Single-residue variants of a minibinder against a DUF7768 domain-containing protein

The starting design was a 77-residue minibinder that lay against a largely helical surface of its target, a bacterial DUF7768 domain-containing protein. Its first and second helices made most of the contacts, with a small contribution from the third.

Target sequence: MENIYYEGWEQELIYQFLPYDRCKKRAYICSPLSADTNEGIAQNMQATRAYMFYAMKKMRMNASAPHAYLPMILCDNIPSDRALALQFGLELLKGSDILLICGNRISSGMRGEIAHAIRLKIPMIAFDEGVYLEVQKELTKRGCDKRKVRLDRENFLMGISAPLSYLENAEMFR

Starting design: QKKGVTEEEIEKGILAFSKLMKNGDPEVEVKFLRFMGRVQDEKDKKKKQEILAELLKALAEAYDTGDYSKFLEIISQ

Co-folded model of the target and the binder:
Amino acid sequence: MENIYYEGWEQELIYQFLPYDRCKKRAYICSPLSADTNEGIAQNMQATRAYMFYAMKKMRMNASAPHAYLPMILCDNIPSDRALALQFGLELLKGSDILLICGNRISSGMRGEIAHAIRLKIPMIAFDEGVYLEVQKELTKRGCDKRKVRLDRENFLMGISAPLSYLENAEMFR
Amino acid sequence: QKKGVTEEEIEKGILAFSKLMKNGDPEVEVKFLRFMGRVQDEKDKKKKQEILAELLKALAEAYDTGDYSKFLEIISQ
């Protein structure tokens, strides 16, 4: 199939990705990053890219996912790098309409983002029931309305942990 | 100083990138994420570090000049 109809299939590849639409919700991807090994961190970064692409292609949102790439650039154990990473993420979260709480667990970094979303009154969606209940518990602890987080059962793939390479590589985008 | 970039270059690069991302062209962010995925898959550790240094220097230059052309060229490869 290579290049027999160059303009047709090449145009499909060019347009597989929708143009930016300022009317779409801006979503901040909240997902696990830290792990005991560099391989685990890399897997979490890959999963985060997959969550971002799912949000853009299936949920029709404009997604931000800085922890999918910042760890390749900034070292968390260097204080100045950590401060820049936190500043970067906070600035993007402040501009977001919704927090998407992805995966099947809540890490310490995610707790910080969830807490900030609560303070900013940014609505939240969880995709795993355990995560959803844990966020409701945090909202209750803070004296907040438990309805600030919703559980989305339709987009359940956003609640699955590893292996998430197929999310990035396209079965869900056919 | 980290891997061929200065602390100043890292700070400038991240601030320039934050400004680019806040102005919100998701096509650029997706190109960047696909590029970074390819860099992450690179097995040669030294080559990976060189690519990231080149990227950070291009962003630091964009901080000083407002011109993102070099950065955009790198991520479009």

All structures and effects described here were computed, and none was measured experimentally. Each change was made to the binder, on the background of the best design so far.

The first variant, F32Y, altered a helix 2 phenylalanine that rested against target Tyr69. With this change, affinity was predicted to fall sharply. The variant could not be placed on the target with confidence, so its contacts were unknown. Tyrosine adds only a hydroxyl, which may have lacked room or a hydrogen-bonding partner. Phe32 was retained.

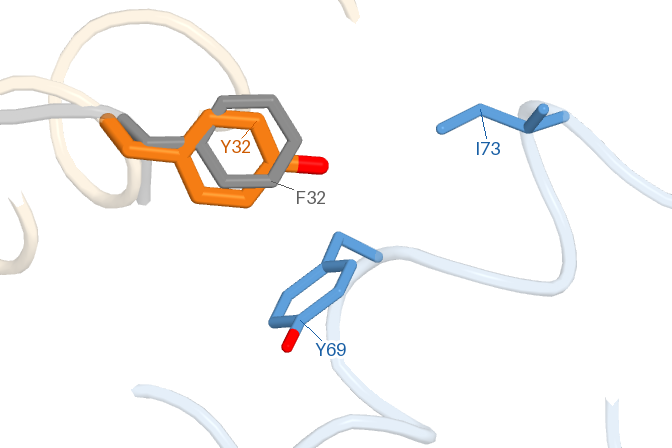
F32Y laid onto the earlier design's pose near target Tyr69 and Ile73, with the old side chain gray, the new one orange and target residues blue. Dashes in these pictures mark polar contacts in a single prediction; the description keeps to bonds found in a majority of the models.

F17W enlarged a helix 1 ring that touched target Tyr69 and Phe88. Relative to the starting design, predicted binding was about the same, and the change was not kept. The tryptophan held Phe88 but lost Tyr69, and the binder shifted, bringing its Ile14 against target Leu70 and its Met21 backbone into a hydrogen bond with target Arg26. These gains may have offset the loss.

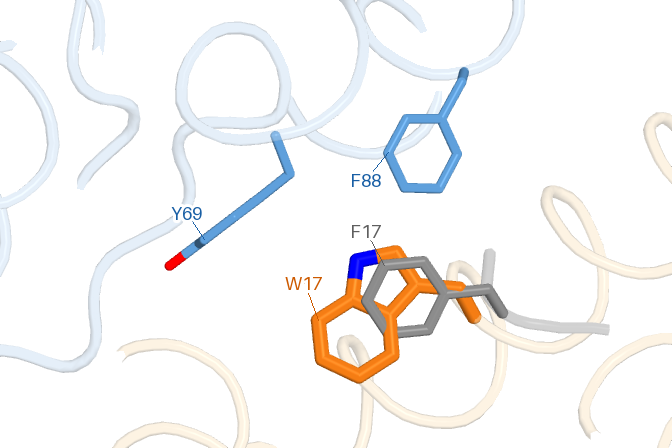
F17W with target Tyr69 and Phe88.

In helix 3, L56K replaced a leucine that lay against target Ile73. This variant engaged the target far less strongly in the models than the starting design did, and it was dropped. No reliable bound arrangement emerged. Lysine probably put a charge against a nonpolar side chain, and it may also have disturbed the binder's own packing.

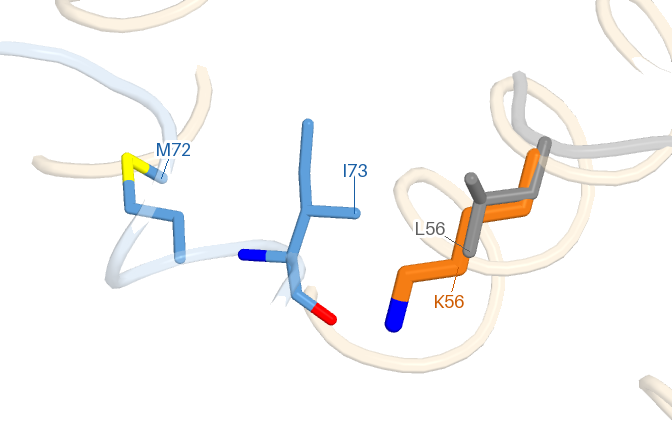
L56K laid onto the earlier design's pose, with target Met72 and Ile73.

M36D exchanged a helix 2 methionine that spanned target Tyr69, Met72 and Ile73. A binder carrying it was expected to lose affinity, so Met36 stayed. The position of this variant on the target was also uncertain. A short, charged aspartate is costly to remove from water and probably could not cover this hydrophobic patch as methionine had.

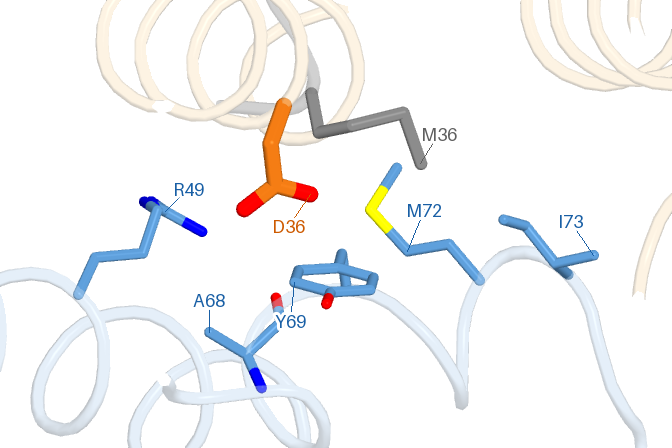
M36D laid onto the earlier design's pose, with target Arg49, Tyr69, Met72 and Ile73.

S18L substituted a helix 1 serine whose only target contact was Phe88. Compared with the starting design, it was predicted to bind far better, and it became the best design so far. The leucine reached target Phe88, Glu91 and Leu92, and binder Met21 also met Leu92. A larger nonpolar side chain likely buried surface that serine had left open, outweighing the packing lost between binder Lys22 and target Glu91 and between binder Val30 and target Phe17.

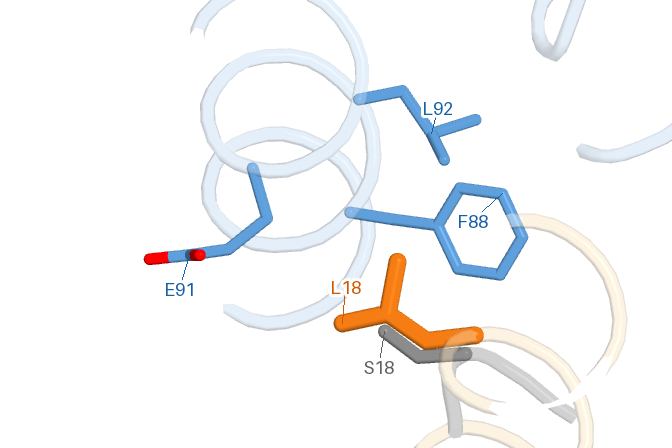
S18L with target Phe88, Glu91 and Leu92.

On that background, L33V shortened a helix 2 leucine that contacted target Arg49 and Met52. The variant engaged the target more strongly in the models and was carried forward. Valine kept both partners and added target Phe53, Ala68 and Tyr69. Elsewhere, binder Leu15 met target Leu84 and binder Pro26 met target Asn62, although binder Glu7 came near the like charge of target Asp81. The compact side chain may have let the helices seat more closely.

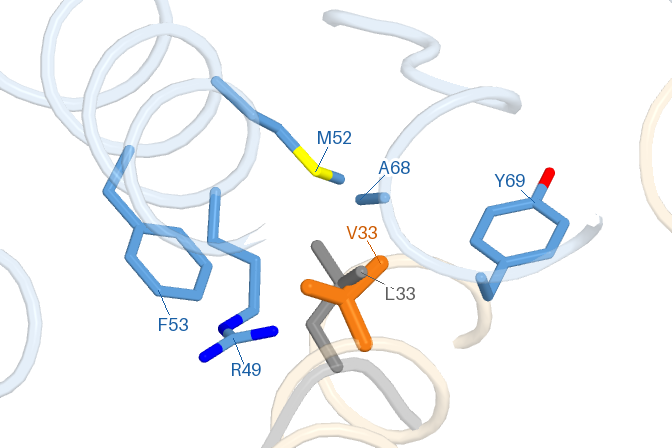
L33V with target Arg49, Met52, Phe53, Ala68 and Tyr69.

K2G removed a lysine side chain in the N-terminal loop that touched target Cys75 and formed a salt bridge with target Asp81. With glycine there, affinity was predicted to hold about steady, and S18L/L33V remained the best design so far. Gly2 made no consistent target contact. A salt bridge from a flexible, probably solvated terminus appeared to contribute little.

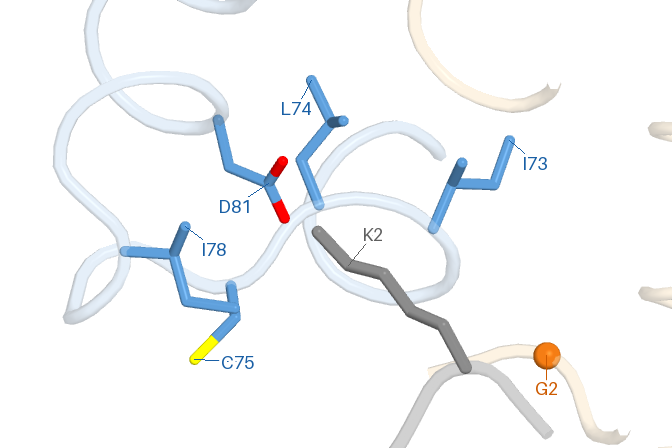
K2G with target Leu74, Cys75, Ile78 and Asp81.

P26Q replaced a proline early in helix 2 that sat against target Tyr20 and Asn62. Relative to the best design so far, computed binding was much the same, and proline was kept. Glutamine contacted target Met56 and Asn62 and hydrogen-bonded to the backbone of target Ala63, while binder Val30 gained target Phe53. Binder Glu29, however, lost its hydrogen bonds to target Ser64 and Tyr69, suggesting a roughly even trade.

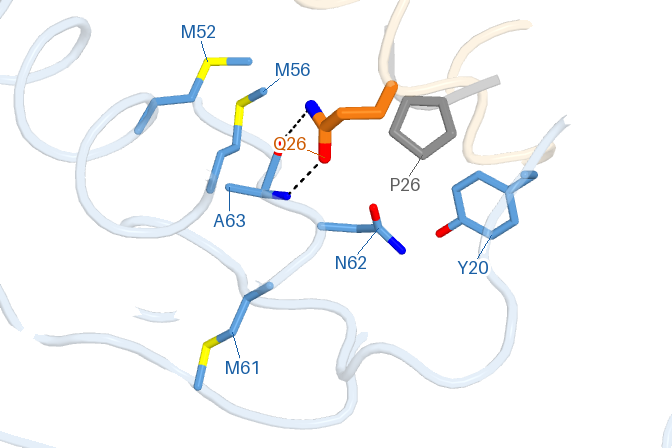
P26Q with target Tyr20, Met56, Asn62 and Ala63.

G24V added a side chain in the loop between helices 1 and 2, where glycine had no consistent target contact. The modelled variant engaged the target far less strongly and was set aside. Valine only grazed target Arg26, while binder Leu15 left target Leu84 and binder Glu29 lost its hydrogen bond to target Ser64. These differences hardly explained so large an effect. The turn may need a backbone conformation that glycine adopts easily and valine does not.

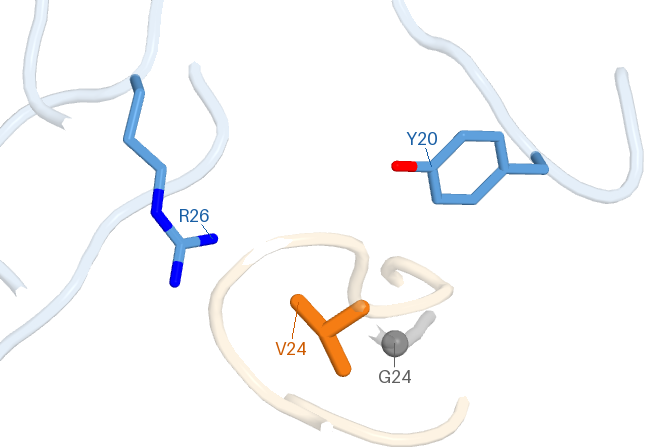
G24V with target Tyr20 and Arg26.

V30A trimmed a helix 2 valine that leaned on target Met56. The affinity of a binder carrying it was expected to stay about level, and the change was not adopted. Alanine still touched Met56, which suggested that a small nonpolar group sufficed here.

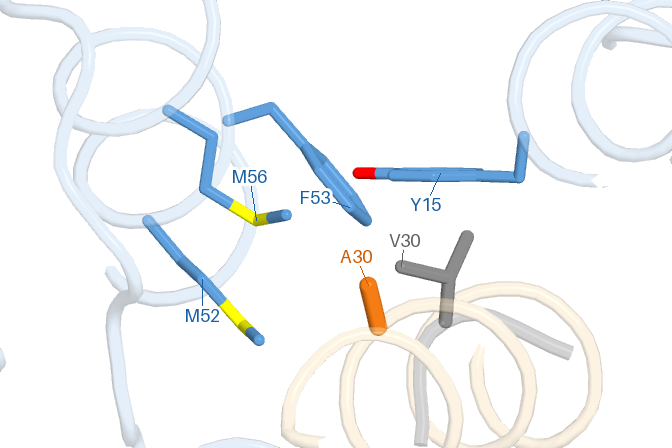
V30A with target Tyr15, Met52, Phe53 and Met56.

L18V revisited the helix 1 leucine that contacted target Phe88, Glu91 and Leu92. Against the best design so far, it was predicted to bind worse, and Leu18 stayed. Valine kept Phe88 and Glu91 but no longer reached Leu92, and binder Leu15 lost target Leu84. Since serine had also missed Leu92, this position seemed to reward length as well as hydrophobicity.

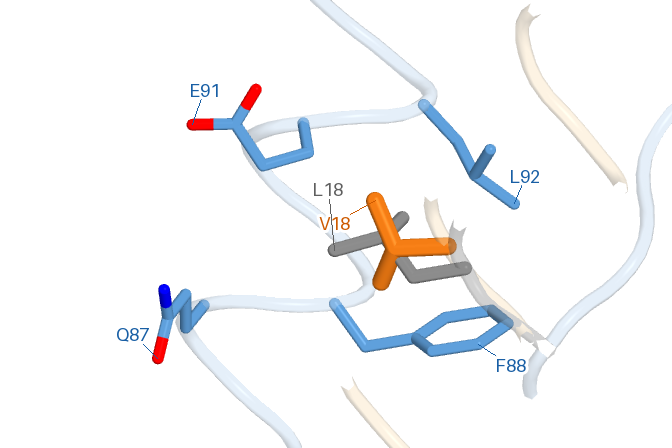
L18V with target Gln87, Phe88, Glu91 and Leu92.

D41N neutralized a helix 2 aspartate that had no regular partner on the target. The variant engaged the target about as strongly in the models as the best design so far, and it was not carried forward. Asparagine merely brushed target Gln46, so the position was probably too peripheral for its charge to matter.

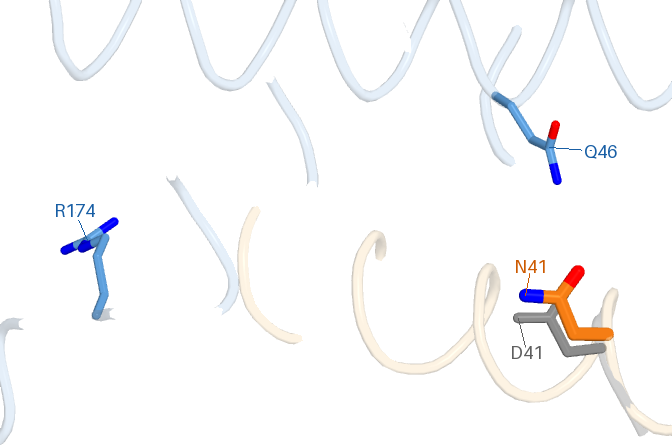
D41N with target Gln46 and Arg174.

I14N replaced a helix 1 isoleucine nestled among target Ile73, Leu74, Leu84 and Phe88. With asparagine there, affinity was predicted to drop steeply, and Ile14 was retained. The new residue touched only Leu74 and Leu84. Binder Glu11 lost target Leu84 and binder Leu56 lost target Ile73, although binder Met21 and Phe32 picked up target Phe88 and Ile73, respectively. The amide likely gave up water without finding hydrogen-bonding partners in this nonpolar pocket.

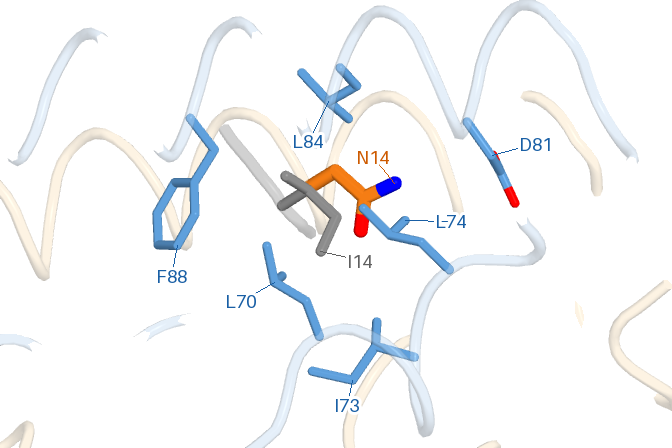
I14N with target Ile73, Leu74, Leu84 and Phe88.

F17L put an aliphatic side chain in place of the helix 1 ring that touched target Tyr69 and Phe88. Relative to the best design so far, it was predicted to bind better, and it joined S18L/L33V. Leucine kept both aromatic partners, and binder Leu52 in helix 3 gained target Met72. Binder Leu15 lost target Leu84, and binder Glu29 lost its hydrogen bonds to target Ser64 and Tyr69. As tryptophan had brought no gain, the smaller residue may have fitted better and let helix 3 approach.

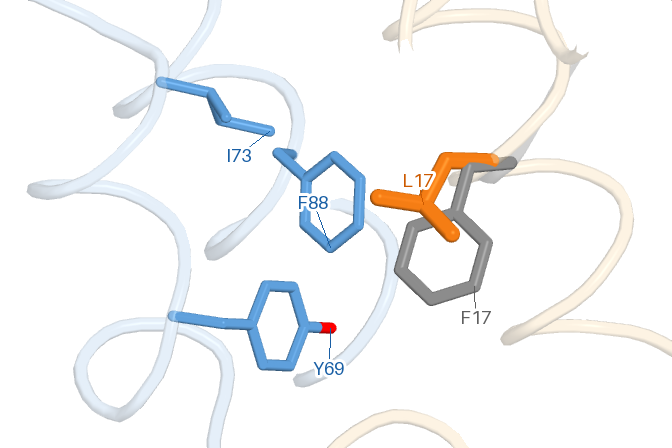
F17L with target Tyr69, Ile73 and Phe88.

I14V shortened by one carbon the isoleucine that contacted target Ile73, Leu74, Leu84 and Phe88. The modelled variant engaged the target about as strongly as F17L/S18L/L33V, and isoleucine was kept. Valine held Leu74 and Phe88, while binder Leu15 took up the contact with Leu84. Taken with I14N, this suggested that nonpolar character mattered more here than exact size.

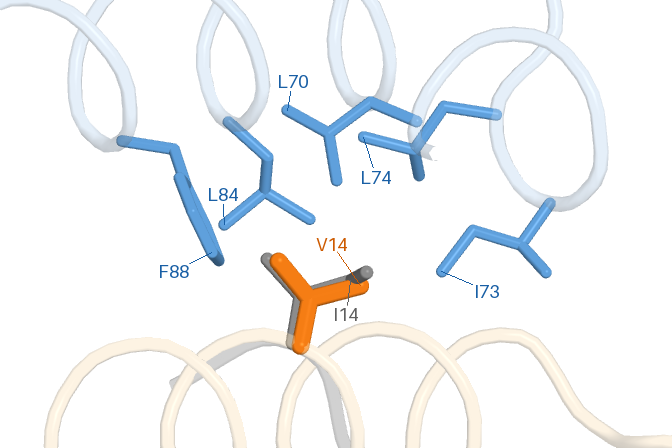
I14V with target Ile73, Leu74, Leu84 and Phe88.

Q1E introduced an acidic side chain at the N-terminus, where glutamine lightly touched target Cys75. With this change, computed affinity remained about the same, and it was not adopted. Glutamate made no lasting target contact, consistent with a terminus that added little to the interface.

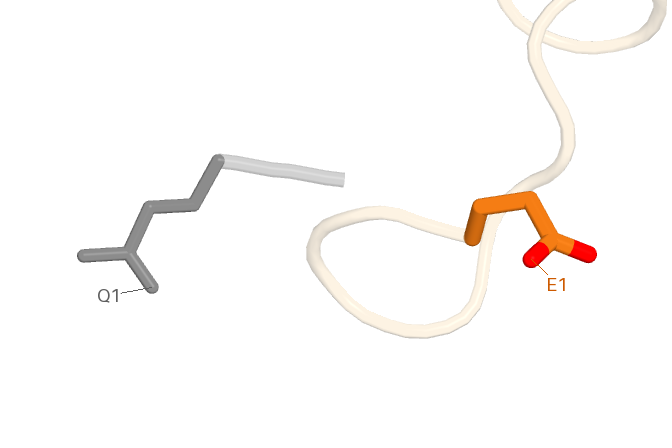
Q1E with the old binder laid onto the new pose and no target residue close enough to be drawn.

E29D shortened a helix 2 glutamate that formed a salt bridge with target Arg26 and lay against target Met52. Compared with the best design so far, predicted binding was similar, and Glu29 stayed. Aspartate lost the salt bridge and only skimmed target Met52 and Ala63, and binder Pro26 left target Asn62. A new hydrogen bond from the backbone of binder Lys22 to target Arg26 may have compensated.

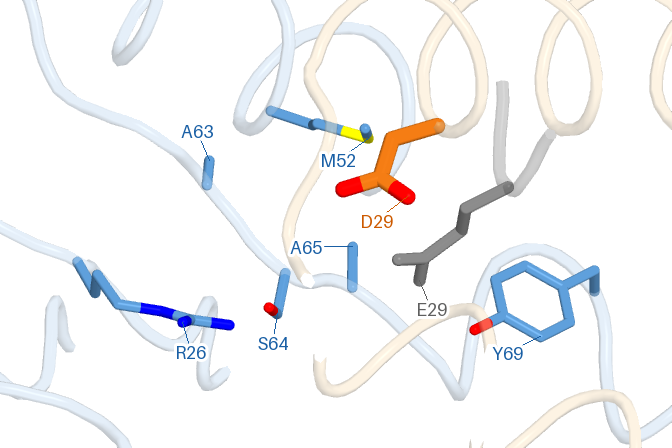
E29D with target Arg26, Met52, Ala63, Ser64 and Tyr69.

The best design overall was F17L/S18L/L33V. It was predicted to bind far better than the starting design, and its interface was modelled with confidence.

Final design: QKKGVTEEEIEKGILALLKLMKNGDPEVEVKFVRFMGRVQDEKDKKKKQEILAELLKALAEAYDTGDYSKFLEIISQ

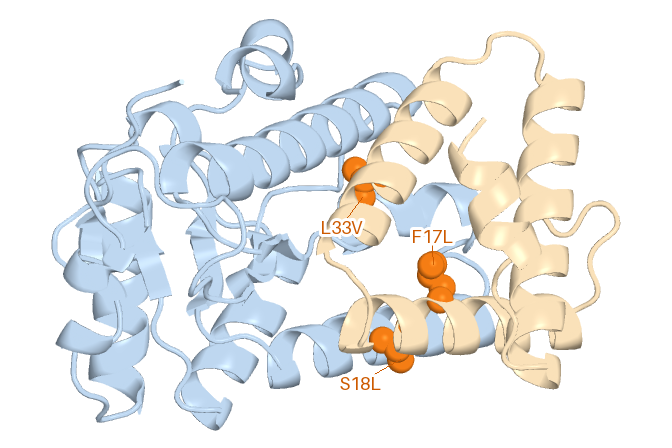
The final complex, with the target pale blue, the binder pale orange and the side chains changed by F17L/S18L/L33V as orange spheres.

Overall, the predictions favored nonpolar side chains sized to fit the target's hydrophobic surface. On binder helix 1, this meant isoleucine or valine at position 14 against target Leu74 and Phe88, leucine rather than an aromatic ring at 17 against target Tyr69 and Phe88, and leucine at 18 to reach target Leu92. On helix 2, they favored a compact valine at 33 among target Arg49, Met52, Phe53 and Tyr69, phenylalanine at 32 against Tyr69, and methionine at 36 across target Tyr69 and Met72. Leucine at 56 in helix 3 covered target Ile73, and glycine was preferred in the loop at 24.

Binder positions 1, 2, 26, 29, 30 and 41 each tolerated the one change tried, and the salt bridges from positions 2 and 29 appeared dispensable. The predictions disfavored polar or charged replacements in the hydrophobic contact area (Asn14, Tyr32, Asp36 and Lys56), a shorter side chain than leucine at 18, and valine in place of the loop glycine.